The target was a TIGR04076 family protein from Chloroflexi bacterium RBG_16_50_9.

Target sequence: MNVPNNKKLYSVRVTVESAAGKCPQGFKVGDSWLIEDGKTPAGMCASAFHSLFQYMKTFRFGGSHPWDKEEGVAHIACPDSVQRLVYEVRRLNGDKLSIK

Starting binder sequence: SDKDILEEIMKRLEPRANEFVKNNKESSFNPDLGFISLSEVVTIALNVYYYVRNKDDEDAYYFAVYMLTEEFGLSEEDAEEIVDMFDEVIEEAQ

Every structure here was predicted, and every statement about binding rests on a computed assessment of the interface, not on a measurement.

## Design 1: positions 7, 44 and 89

The binder received aspartate in place of Glu7, leucine in place of Ile44 and alanine in place of Val89. Computed binding stayed about level. On helix 2, Ile44 had rested against the target's Phe53 and Gln54, whereas leucine kept only Gln54. Positions 7 and 89 made no lasting target contact before or after. The starting sequence remained the current lead.

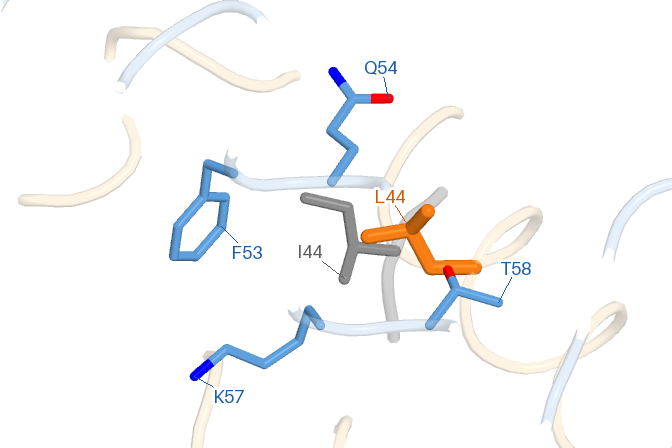
Leucine (new side chain, orange) in place of Ile44 (old side chain, gray), with target residues Phe53, Gln54, Lys57 and Thr58 in blue. The close-ups each come from a single predicted structure, whose polar contacts are dashed; the text follows the consensus of the predictions, so the two can differ.

## Design 2: position 47

With phenylalanine in place of Asn47, predicted affinity increased. The asparagine, on helix 2, had only grazed the target's Gln54 and His65, but the new ring lay against His65, Pro66 and Trp67. These cyclic side chains probably suited a broad, nonpolar partner better than a short amide. Although the binder's Tyr51 lost its hydrogen bond to the target's Glu71, this design became the current lead.

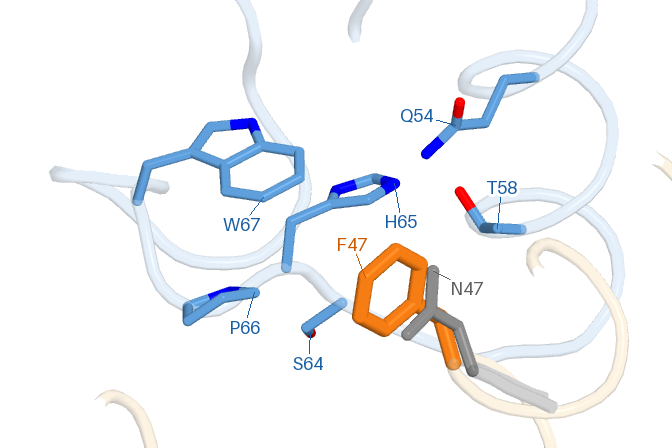
Phenylalanine in place of Asn47, near the target's Gln54, His65, Pro66 and Trp67.

## Design 3: position 40

Glutamine in place of Glu40 left the ranking essentially unchanged. In the current lead, the glutamate only brushed the target's His50, and glutamine found no steady partner. The negative charge apparently contributed little in this setting. The mutation was not kept.

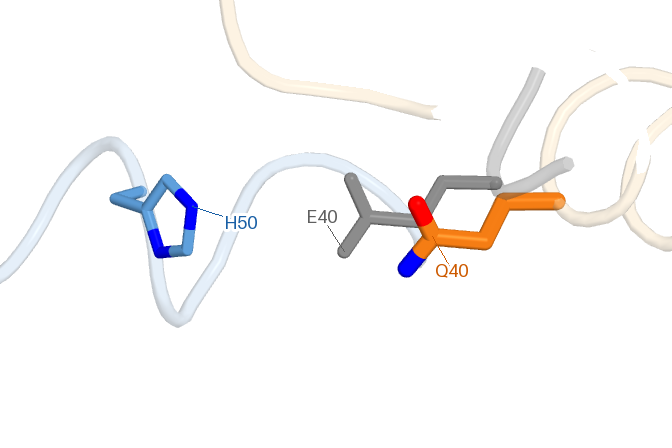
Glutamine in place of Glu40, beside the target's His50.

## Design 4: positions 2, 51 and 63

This design combined proline in place of Asp2, asparagine in place of Tyr51 and leucine in place of Phe63. It ranked better. Unlike the aspartate, Pro2 met the target's Pro66, while the binder's Lys3 and Leu6 moved from Pro66 to Trp67. Tyr51 had lain along the target loop from Gly63 to Pro66; the smaller Asn51 sat against Ser64, and their backbones formed a hydrogen bond. Leu63 kept contact with the target's Lys7 and exchanged Ile99 for Phe61.

A closer fit around the loop may explain the gain, but no mutation could be credited alone. All three were carried forward in the new lead.

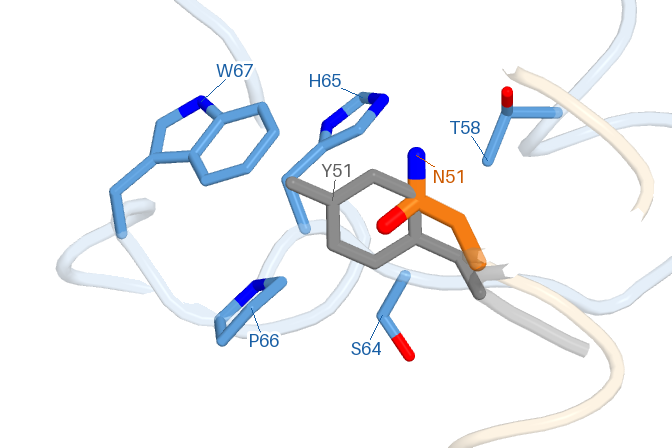
Asparagine in place of Tyr51 near the target's Ser64, His65, Pro66 and Trp67, with the old binder laid onto the new pose.

## Design 5: position 17

Valine in place of Ala17 was computed to be about neutral. Neither side chain at this helix 1 position engaged the target, and a new contact between the binder's Asn51 and the target's His65 brought no evident benefit. Alanine was retained.

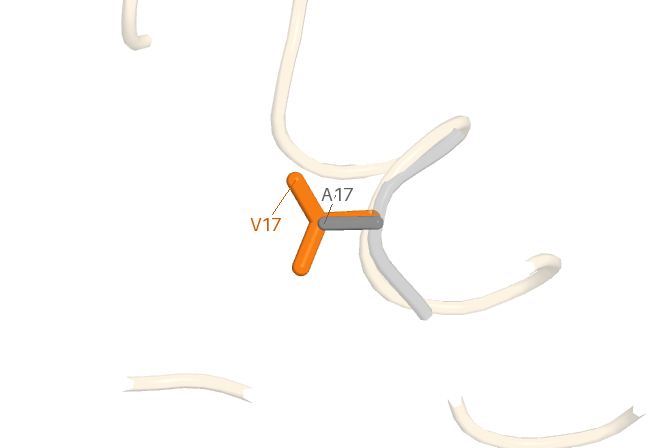
Valine in place of Ala17, with no target residue near enough to be drawn.

## Design 6: positions 32, 40 and 52

Tyrosine in place of Asp32, leucine in place of Glu40 and glutamine in place of Val52 sent computed binding sharply down. The binder could no longer be placed reliably, so its new contacts were unknown. Previously, Asp32 had skimmed the target's Lys39, Glu40 had hydrogen-bonded to His50, and Val52 had nestled against Phe61 and Gly63. Leucine's side chain cannot form that bond, and glutamine is longer and more polar than valine, so either could have contributed. Design 4 remained the current lead.

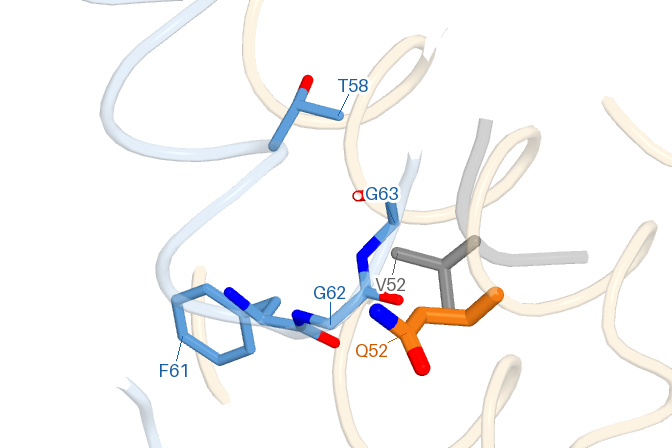
Glutamine in place of Val52, laid onto the earlier pose near the target's Thr58, Phe61, Gly62 and Gly63.

## Design 7: positions 35, 40 and 52

With tryptophan in place of Phe35, glutamine in place of Glu40 and alanine in place of Val52, the binder ranked far worse. The larger ring at loop position 35 kept the same target partners, Phe49, His50 and Phe53. Gln40 lost the hydrogen bond to His50, and Ala52 no longer reached Phe61 or Gly63. The binder's Phe47 also parted from the target's Gln54 and Tyr55. Glutamine had been tolerated in an earlier lead, which cast some suspicion on the other mutations, but none was isolated or kept.

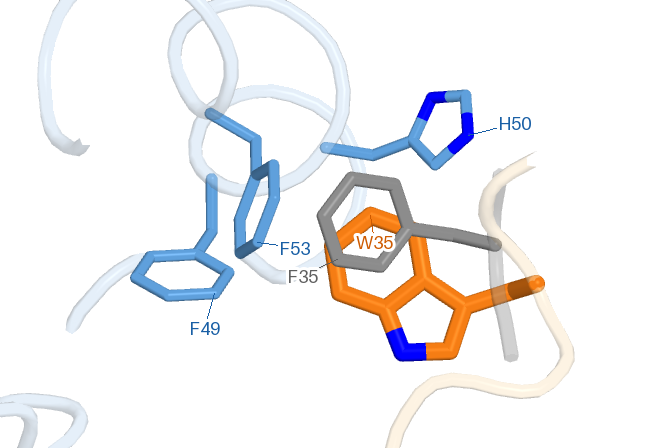
Tryptophan in place of Phe35 beside the target's Phe49, His50 and Phe53, with the old binder laid onto the new pose.

## Design 8: positions 3, 32 and 87

Arginine in place of both Lys3 and Asp32, together with glutamate in place of Asp87, was computed to be unfavorable. Lys3 had lain against the target's Trp67, which arginine scarcely reached. Neither Arg32 nor Glu87 held a target contact, and the binder's Phe35 lost touch with the target's Phe49. Conserving the charge at position 3 had not ensured the same packing, and the current lead stood.

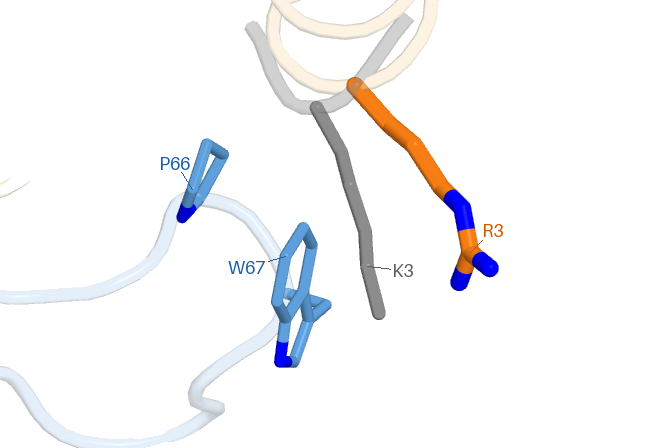
Arginine in place of Lys3 near the target's Pro66 and Trp67, with the old binder laid onto the new pose.

## Design 9: position 48

With histidine in place of Val48, predicted affinity decreased steeply. The valine, in the middle of helix 2, had fitted against Lys57 and Thr58 on a target helix; the variant had no dependable binding arrangement. A larger, polar ring probably could not be accommodated where the helices met. Valine stayed.

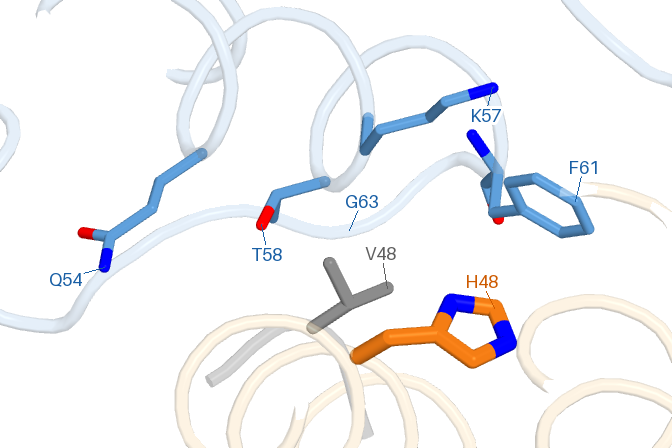
Histidine in place of Val48, among the target's Gln54, Lys57, Thr58 and Phe61.

## Design 10: positions 47, 48 and 59

The mutations were leucine in place of Phe47, alanine in place of Val48 and proline in place of Asp59. Computed binding went far down, and the binder's position became uncertain. In the current lead, Phe47 touched the target's Gln54, Tyr55, His65 and Trp67, Val48 met Lys57 and Thr58, and Asp59 formed a salt bridge with Lys7. Shrinking the nonpolar side chains while removing that charge plausibly weakened several parts of the interface at once. The design was set aside.

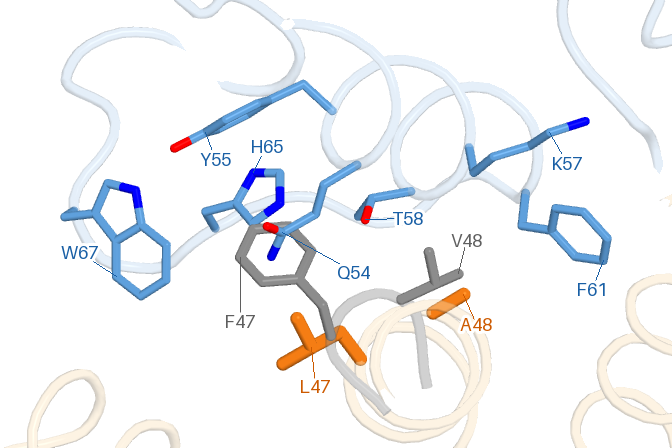
Leucine in place of Phe47 and alanine in place of Val48, with target residues including Tyr55, Lys57, Thr58 and Trp67.

## Design 11: positions 55, 62 and 71

The binder took glutamate in place of Lys55, arginine in place of Tyr62 and methionine in place of its own Glu71. It ranked much worse and could not be docked with confidence. Lys55 had hydrogen-bonded to the target's Ser64 and Gly62 backbone and formed a salt bridge with the target's Glu71. Tyr62 had covered the target's Met1 and Val3, and the binder's Glu71 had paired with the target's Lys57 and Arg60. Lost charge complementarity was a likely cause, though the individual effects could not be separated. None was adopted.

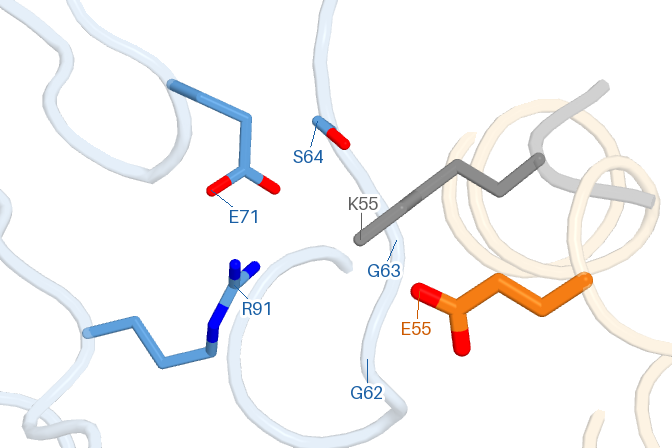
Glutamate in place of Lys55, laid onto the earlier pose near the target's Gly62, Ser64, Glu71 and Arg91.

## Design 12: positions 3, 32 and 40

Valine in place of Lys3, serine in place of Asp32 and asparagine in place of Glu40 were together computed to be strongly unfavorable. The binder shifted on the target: position 3 moved from Trp67 to Pro66, and the hydrogen bond from position 40 switched from His50 to Gln54. Ser32 had no steady partner. Contacts formed elsewhere apparently failed to make up for lost packing against the target's aromatic Phe49, Phe53 and Trp67. The current lead was unchanged.

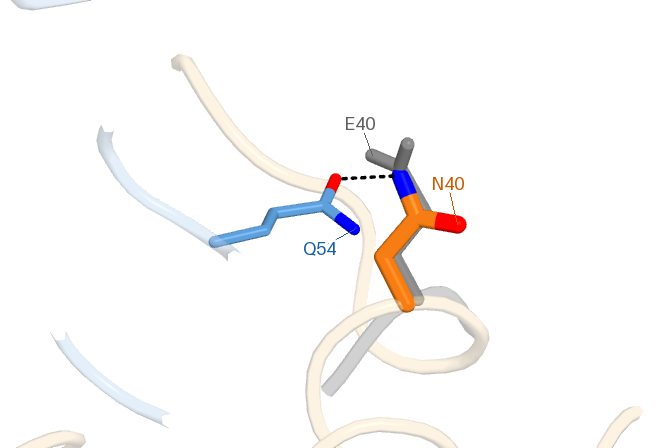
Asparagine in place of Glu40 beside the target's Gln54, with the old binder laid onto the new pose.

## Design 13: positions 6, 37 and 72

With methionine in place of Leu6, threonine in place of Ser37 and leucine in place of Phe72, computed binding went up. Position 6 still lay against the target's Trp67 and position 72 against Phe53, while position 37 remained without a steady contact. The new nonpolar side chains may have fitted those rings better, but the contacts did not explain the gain. This design, with all three mutations, became the current lead.

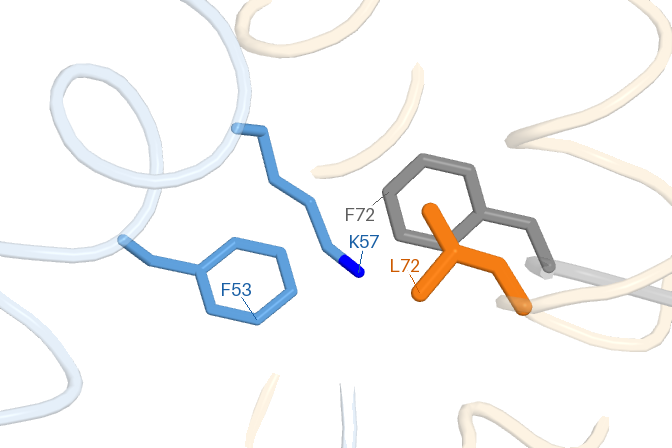
Leucine in place of Phe72, near the target's Phe53 and Lys57.

## Design 14: positions 3, 5 and 69

Next came arginine in place of Lys3, leucine in place of Ile5 and valine in place of Thr69. Predicted affinity decreased greatly. Arginine kept the contact with the target's Trp67, and positions 5 and 69 stayed out of steady contact. The binder's Glu70 lost its salt bridge to the target's Lys100, which may have contributed, but the size of the drop was unexplained. The mutations were discarded.

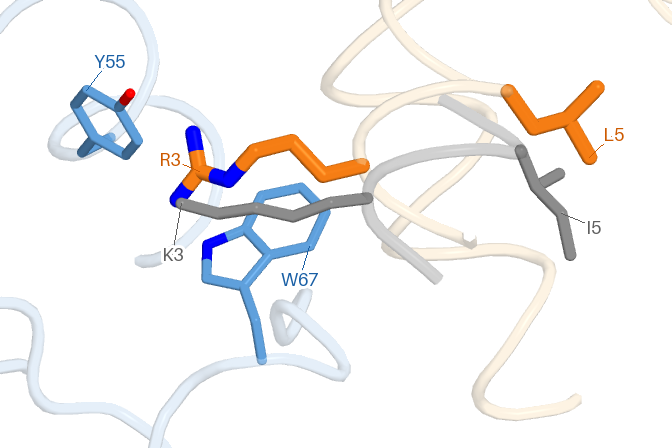
Arginine in place of Lys3 and leucine in place of Ile5, with the target's Tyr55 and Trp67.

## Design 15: position 54

A design with leucine in place of Asn54 ranked far worse. The asparagine, on helix 2, had no lasting target contact, whereas leucine reached the target's Pro66. The contacts offered no reason for the loss, and the case showed that added nonpolar contact need not raise predicted affinity. Asn54 was retained.

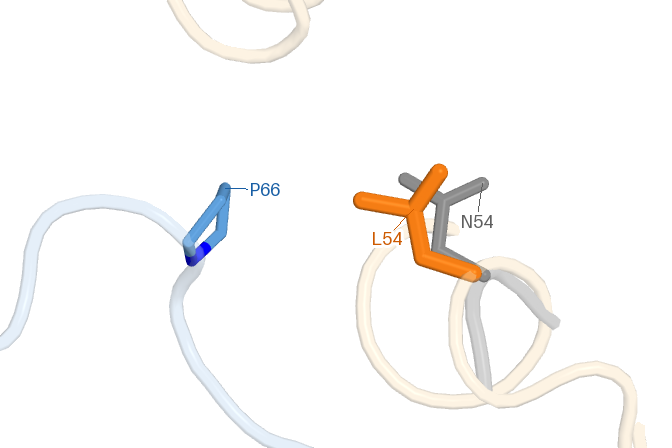
Leucine in place of Asn54, beside the target's Pro66.

## Design 16: positions 36, 48 and 59

Phenylalanine in place of Ile36, leucine in place of Val48 and asparagine in place of Asp59 drove computed binding far down. Phe36 kept the target's Phe53 and added His50, and Leu48 retained Lys57, Thr58 and Phe61. The uncharged Asn59 lost the salt bridge with the target's Lys7 and only grazed that residue and Pro4. That loss, or crowding by the larger side chains, could have been responsible. The current lead was kept.

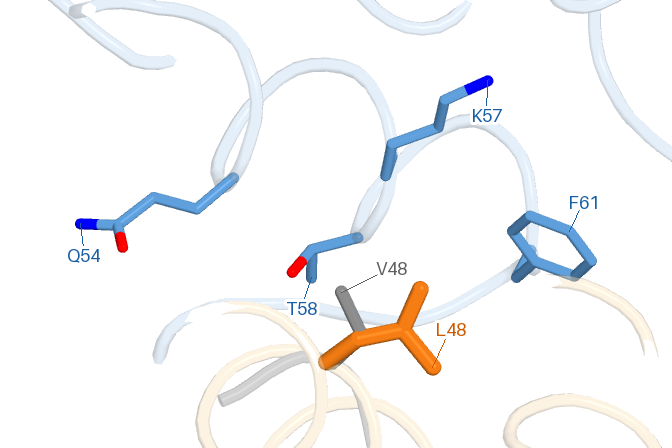
Leucine in place of Val48, among the target's Gln54, Lys57, Thr58 and Phe61.

## Design 17: position 44

Threonine in place of Ile44 was computed to be unfavorable. It kept the target's Phe53 and Gln54 and added Lys57, while the salt bridge from the binder's Glu70 to the target's Lys100 disappeared. Since leucine had been tolerated in design 1, the site probably preferred a sizeable hydrocarbon side chain to a smaller one bearing a hydroxyl. Isoleucine stayed.

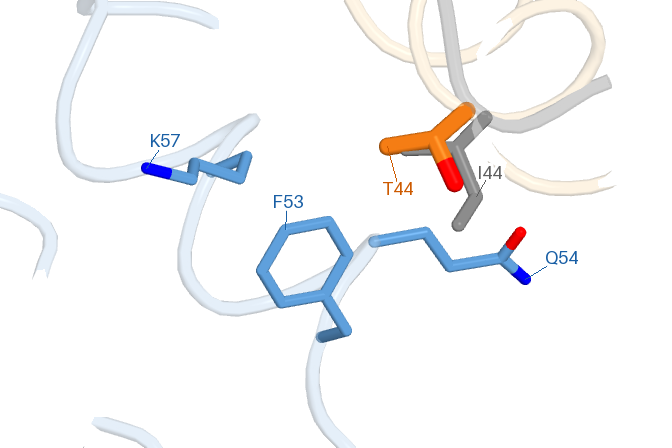
Threonine in place of Ile44, near the target's Phe53, Gln54 and Lys57.

## Design 18: positions 3, 7 and 80

With arginine in place of Lys3, alanine in place of Glu7 and lysine in place of Glu80, predicted affinity decreased. Arg3 still met the target's Trp67, position 7 still had no steady partner, and position 80 lost a glancing contact with the target's Met1. The binder's Glu70 again lost its pairing with the target's Lys100, a possible contributor. Every design containing Arg3 had ranked worse, although that mutation was never tested alone. The current lead stood.

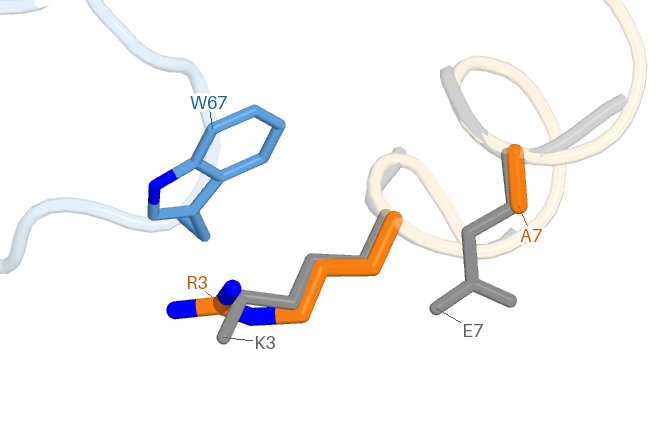
Arginine in place of Lys3 and alanine in place of Glu7, with the target's Trp67.

## The resulting binder

Design 13 was the best overall. It ranked far better than the start and had a confidently predicted interface, having accumulated Phe47 from design 2, then Pro2, Asn51 and Leu63 from design 4, and finally Met6, Thr37 and Leu72.

Final binder sequence: SPKDIMEEIMKRLEPRANEFVKNNKESSFNPDLGFITLSEVVTIALFVYYNVRNKDDEDAYYLAVYMLTEELGLSEEDAEEIVDMFDEVIEEAQ

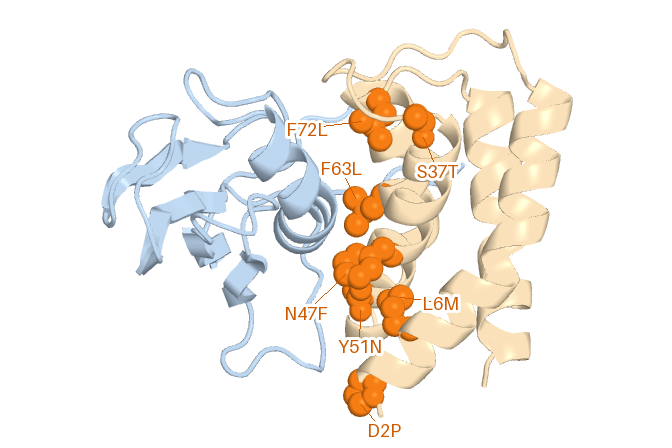
The final complex, with the target in pale blue, the binder in pale orange and side chains that differ from the start as orange spheres.

The predictions favored a nonpolar face on binder helix 2. The clearest gain came from an aromatic ring at position 47, beside the target's His65 and Trp67. Position 44 suited isoleucine or leucine, and compact valines at 48 and 52 fitted around the target's Thr58, Phe61 and Gly63. On the flanks, the binder's Pro2, Lys3 and Met6 covered the target's Pro66 and Trp67; Phe35, Ile36 and Leu72 covered the target patch of Phe49, His50 and Phe53; and Leu63, Tyr66 and Met67 gathered around the target's Phe61.

The favored designs also matched the target's polar groups. Acidic binder residues at 59, 70 and 71 paired with the target's Lys7, Lys100, and Lys57 with Arg60, respectively. The binder's Lys55 paired with the target's Glu71, while Glu40 and the Asn51 backbone hydrogen-bonded to the target's His50 and Ser64.

Single mutations argued against histidine at 48, threonine at 44 and leucine at 54. Less certainly, because the mutations came in groups, the predictions favored keeping Lys3 and Val52 and avoiding the removal or reversal of charges that formed salt bridges.